Interviewer: Which surface of the target does this binder cover?

Designer: Mostly beta strands, where hydrophobic side chains lie among lysines and glutamates. The target is large ribosomal subunit protein uL24c from Porphyra purpurea, and the binder is a nanobody. All structures and shifts in binding here are computed, not measured.

Interviewer: The target sequence is: MKSSLIKNTVNKKVKFKKGDLVQILSGSDKKKTGEIIAIIHKTSKVIVKGINLKVEASKDLSKKVETGEITKFEAPIHSSNVMLFSQKNNISSRF

The starting nanobody is: EVQLVESGGGLVQAGGSLRLFCAASGFTFSDYSMAWLRQAPGKRREWVADIDYSGSTEYADSVKDRFTISRDNAKNTVSLQMNSLKPEDTAIYFCARAKDPVTDDGYVTRVRYGYWGQGTQVTVSS

Numbering runs sequentially along each chain, without an antibody scheme. Consider Y113R in the binder's CDR3. Does it raise, lower or preserve binding?

Designer: It lowers predicted binding sharply. Y113 forms a backbone-to-backbone hydrogen bond with target I70, and the variant cannot be placed reliably on the target. Arginine has the same backbone atoms, so the tyrosine ring may help hold this stretch in position.

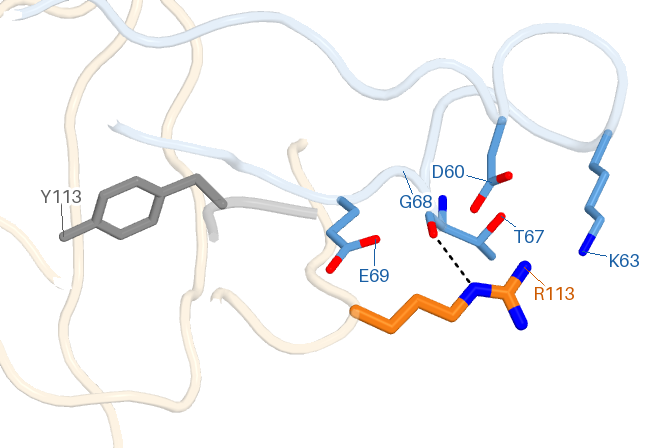
Y113R near target T67, G68 and E69, with the old binder overlaid on the new model, the old side chain gray, the new one orange and target residues blue. Throughout, dashed lines are the polar contacts of just the one model drawn; the text follows the consensus of the predictions, so the two can differ.

Interviewer: True or false: R110M with R112Y, both in CDR3, strengthens binding.

Designer: False; modelled binding gets far weaker. R110 rests against target T71 and F73, while R112 touches target T71 and forms a salt bridge with E69. No convincing complex emerges without them. Losing that charge pair may matter, but the changes aren't separated.

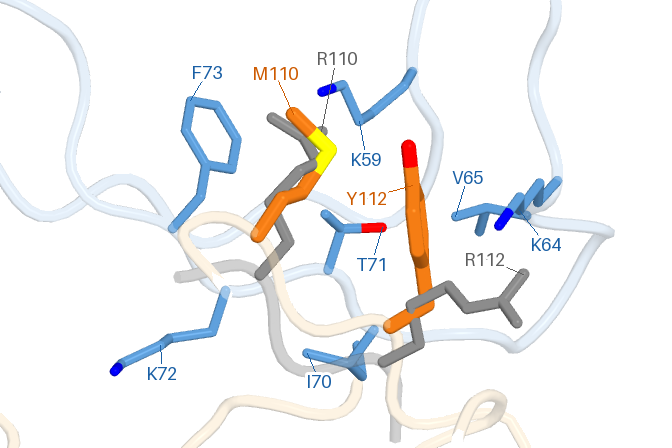
R110M and R112Y beside target I70, T71, K72 and F73.

Interviewer: After E58N in CDR2, does binding go down?

Designer: No, it is predicted to stay level. E58 touches target L53 and pairs with K72, but also sits near the target's negative E74. Asparagine keeps only the L53 contact, so losing an attraction and a repulsion may roughly cancel.

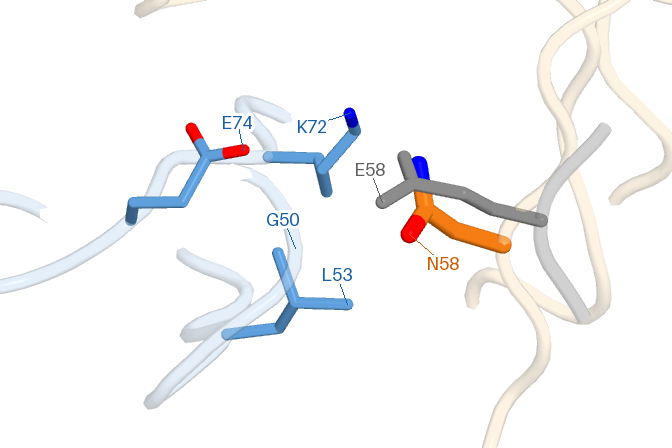
E58N among target G50, L53, K72 and E74.

Interviewer: How do you rate S33Y with T103I?

Designer: Most likely neutral, by prediction. In CDR1, S33 has no lasting contact, and tyrosine only grazes target K49. Position 103 in CDR3 finds no stable partner either way. A few framework contacts appear, without evident benefit.

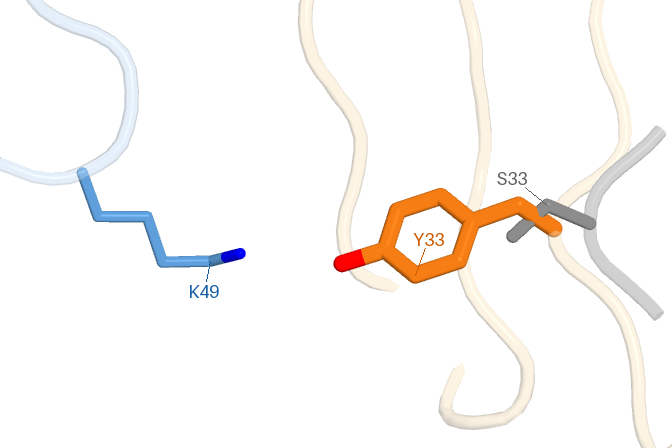
S33Y with target K49.

Interviewer: Rank E58G plus R112E against the baseline, still the starting design. Which binds more strongly?

Designer: The baseline is predicted to. The original residues form salt bridges with target K72 and E69, respectively, and the variant has no dependable bound arrangement. Glutamate at 112 could repel target E69, and glycine could loosen CDR2; either might be responsible.

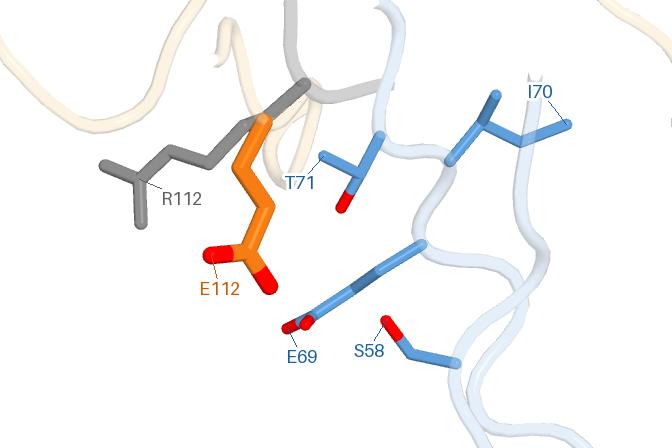
R112E near target E69, I70 and T71.

Interviewer: Consider D50Q in CDR2. Does binding rise, fall or hold?

Designer: Predicted binding falls. D50 lies against target K72 in a salt bridge, and with glutamine the binder's placement becomes uncertain. A neutral amide cannot replace the charge pairing, which this particular baseline seems to rely on.

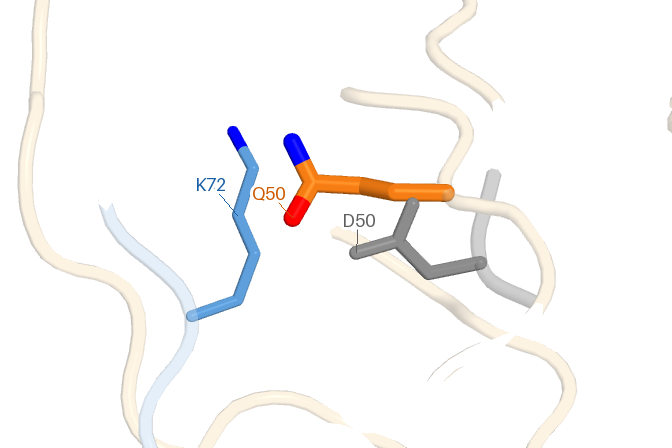
D50Q with target K72.

Interviewer: True or false: E58L with R110M strengthens binding.

Designer: False; computed binding is essentially unchanged. Leucine trades glutamate's contacts with target L53 and K72 for K49 and G50. Methionine lies against target T71 and F73 as arginine does, while binder L37 loses touch with target I70.

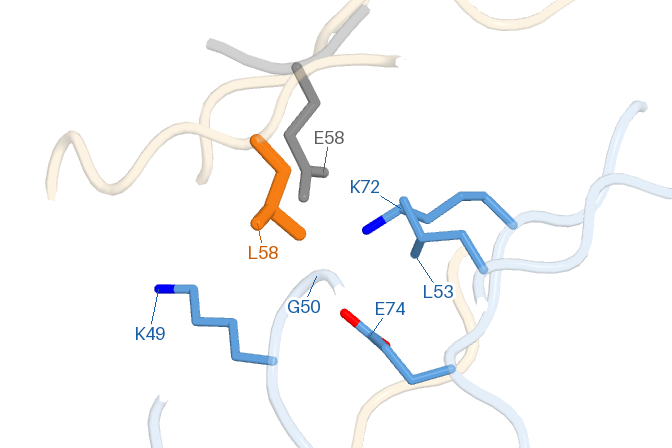
E58L among target K49, G50, L53 and K72.

Interviewer: And after E58L alone, does binding go down?

Designer: No, it goes up in the prediction, and this variant becomes the baseline. Leucine gives up the salt bridge but nestles against target G50, L53 and K72, with no charge to repel E74. Binder Y107 also gains contact with target E74. Since asparagine removes the charge without helping, hydrophobic packing probably supplies the gain. The comparison also suggests that R110M cancels this benefit in the previous variant.

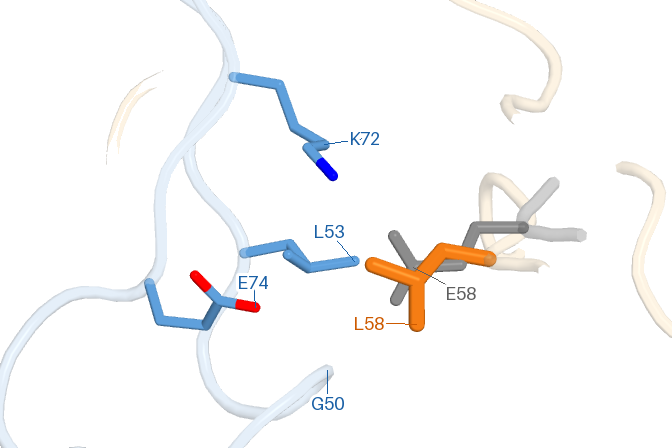
E58L beside target G50, L53, K72 and E74.

Interviewer: Rate Y107Q with V111E, both in CDR3.

Designer: Most likely harmful to modelled binding. Y107 touches target I37 and K49 and hydrogen-bonds to E74, whereas glutamine meets target K18 instead. Position 111 keeps its packing and backbone hydrogen bond with target K72. The lost aromatic contacts are a plausible cause, though V111E could contribute.

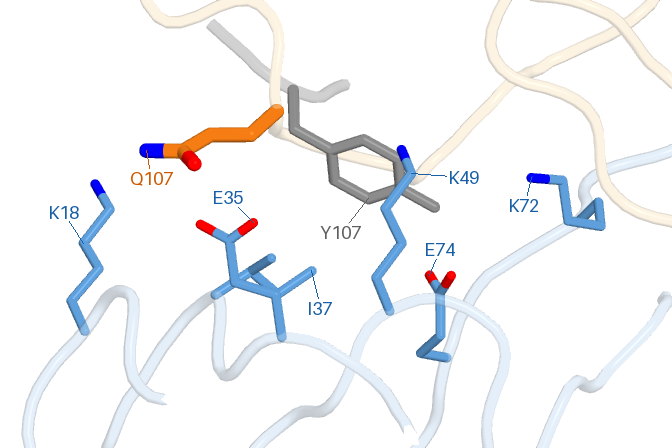
Y107Q with target K18, I37, K49 and E74.

Interviewer: Rank L58D against the baseline. Which is stronger?

Designer: The baseline, by prediction. Aspartate restores the salt bridge to target K72, but loses G50 and brings negative charge back near E74. Binder Y107 also loses contacts. Leucine apparently suits this mixed patch better than either acid.

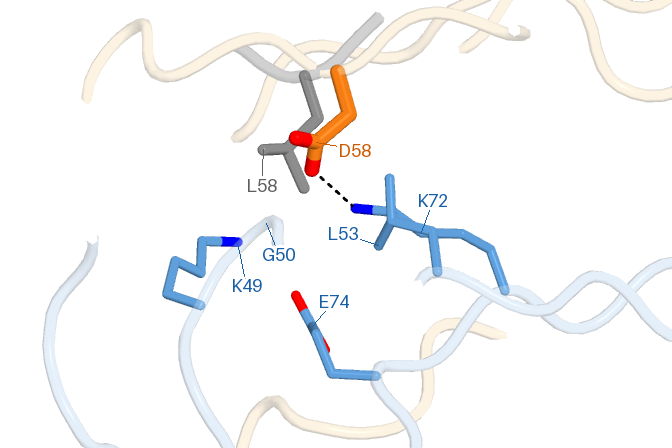
L58D among target G50, L53, K72 and E74.

Interviewer: Consider D52E in CDR2. Does it raise, lower or preserve binding?

Designer: It preserves predicted binding. Aspartate only brushes target K49, and the longer glutamate reaches it to form a salt bridge. Meanwhile, binder R45 and L58 lose contact with target I70 and K72, respectively, perhaps offsetting that. The change isn't kept.

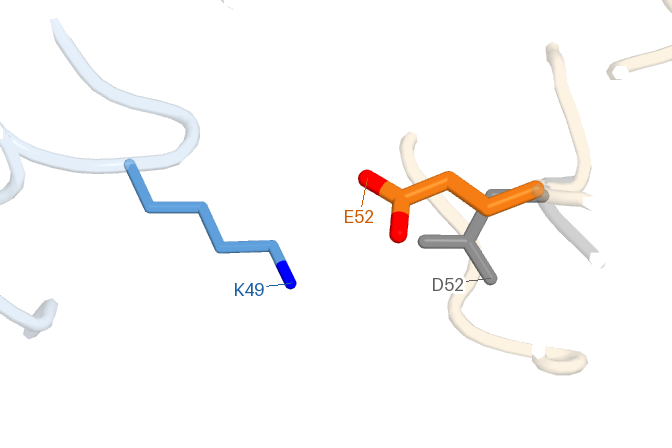
D52E with target K49.

Interviewer: True or false: S56F with P101V strengthens binding.

Designer: True, computed binding improves, and both join the baseline. In CDR2, serine's hydrogen bond to target K49 gives way to a ring lying against that lysine, whose long hydrocarbon stem can suit an aromatic partner. Position 101 makes no lasting contact before or after, yet its loop, CDR3, shifts: Y107 moves to target I39 and I40, and binder V108 meets target I47. Either the ring or the removal of proline could be responsible.

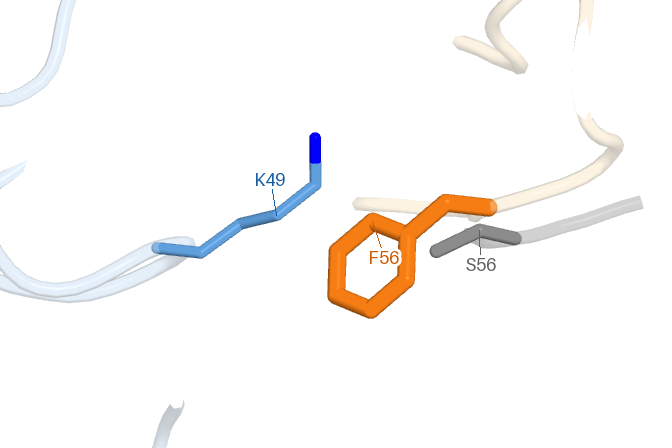
S56F with target K49.

Interviewer: After D50Q with Y107G, does binding drop?

Designer: No, it is expected to stay level, and neither is kept. The salt bridge to target K72 dwindles to a faint touch. Glycine gives up tyrosine's contacts with target I39 and I40, only skimming A38 and I47. A new salt bridge from binder R110 to target E56 may compensate, but the contacts don't fully explain why D50Q is tolerated here.

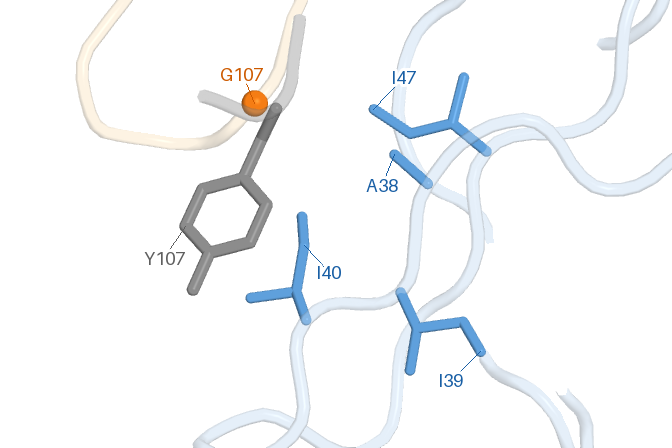
Y107G near target A38, I39, I40 and I47.

Interviewer: How do you rate L58N with A98P?

Designer: Most likely beneficial, by prediction, and both enter the baseline. Position 58 moves from target G50 and K72 to L53. Binder F56 gains target G50, and binder R110 pairs with target E56. Position 98 in CDR3 has no stable contact either way. Given asparagine's earlier neutral result, proline may be helping by shaping the loop, but no variant isolates it.

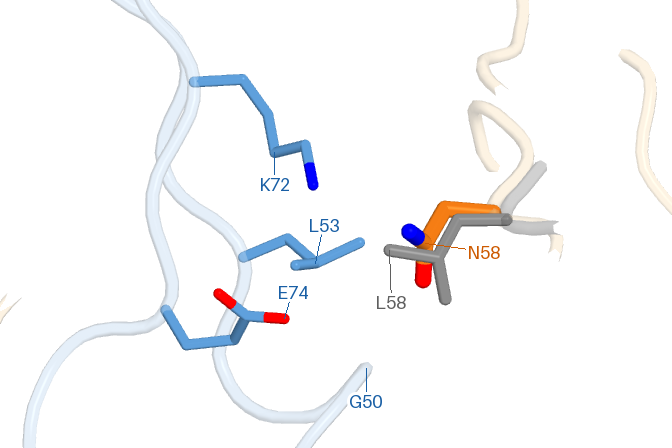
L58N among target G50, L53, K72 and E74.

Interviewer: Rank R110F against that baseline. Which binds more strongly?

Designer: The baseline, by a wide predicted margin. Arginine lies along target T71 and F73 while its charged tip pairs with E56. With phenylalanine, no trustworthy complex emerges. Together with the methionine result, this suggests that hydrophobic bulk alone is insufficient here.

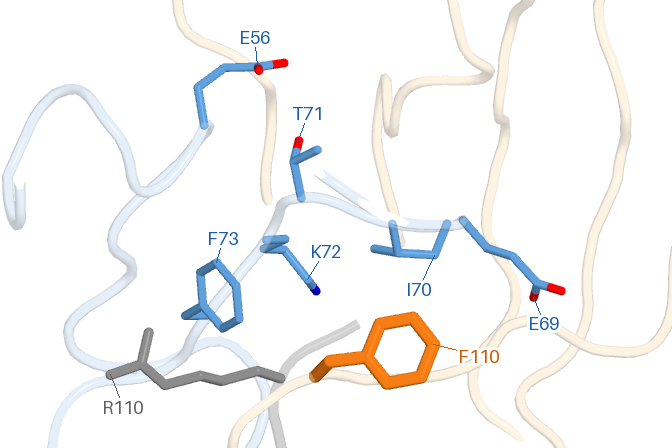
R110F near target E56, T71 and F73.

Interviewer: Consider F56Y. Does binding rise, fall or hold?

Designer: Modelled binding falls. Tyrosine keeps the contacts with target K49 and G50 and adds a hydrogen bond to the K49 backbone. Elsewhere, salt bridges to target K18 appear, but binder Y107 loses target I40, and binder V108 loses target F73 and P76. The new polar contacts may not repay the lost packing and the cost of shedding water.

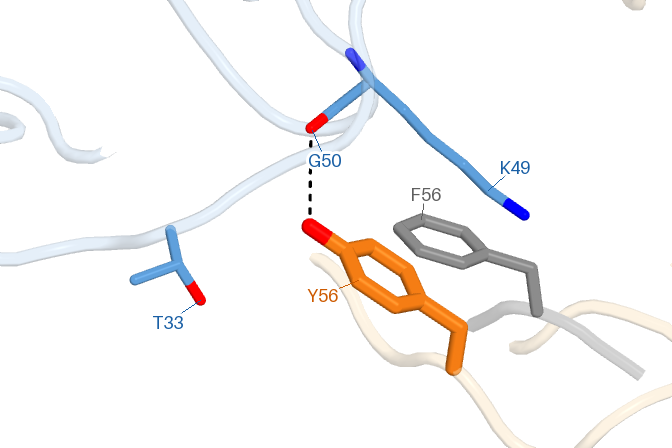
F56Y beside target T33, K49 and G50.

Interviewer: Which design is best overall?

Designer: The one carrying S56F, E58N, A98P and P101V relative to the start. Its predicted binding is far better, with moderate confidence in the modelled interface.

Its sequence is: EVQLVESGGGLVQAGGSLRLFCAASGFTFSDYSMAWLRQAPGKRREWVADIDYSGFTNYADSVKDRFTISRDNAKNTVSLQMNSLKPEDTAIYFCARPKDVVTDDGYVTRVRYGYWGQGTQVTVSS

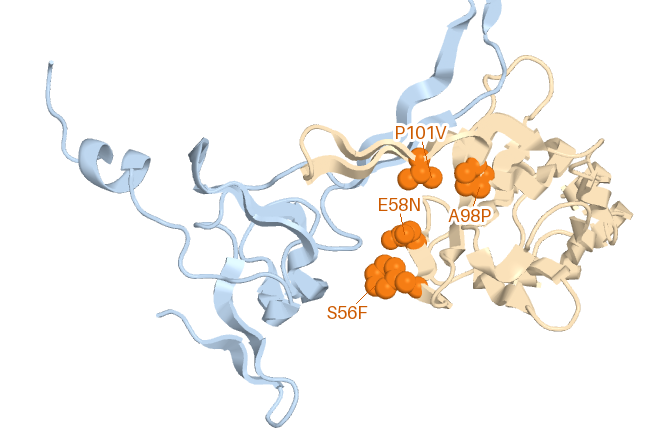
The whole final complex, with the target pale blue, the binder pale orange and side chains that differ from the start as orange spheres.

Interviewer: What does this target want from a binder?

Designer: The predictions favor a CDR3 that pairs with a target strand, through backbone hydrogen bonds from binder V111 and Y113 to target K72 and I70. Hydrophobic framework residues L37 and W47 cover target I70, with binder W116 against target G68 and E69. Complementary charges surround them: binder R110 meets target E56, binder K99 and R112 meet target E69, and binder D50 and D52 meet target K72 and K49.

On the binder, they also favor phenylalanine at 56 alongside valine at 101, and an uncharged residue at 58, either leucine or, when accompanied by proline at 98, asparagine. They argue against arginine at 113, hydrophobic replacements for R110, an acid at 58 and tyrosine at 56. Replacing R112 looks risky too, though that evidence comes only from paired changes. An added salt bridge or hydrogen bond brings no predicted gain by itself when packing is lost elsewhere.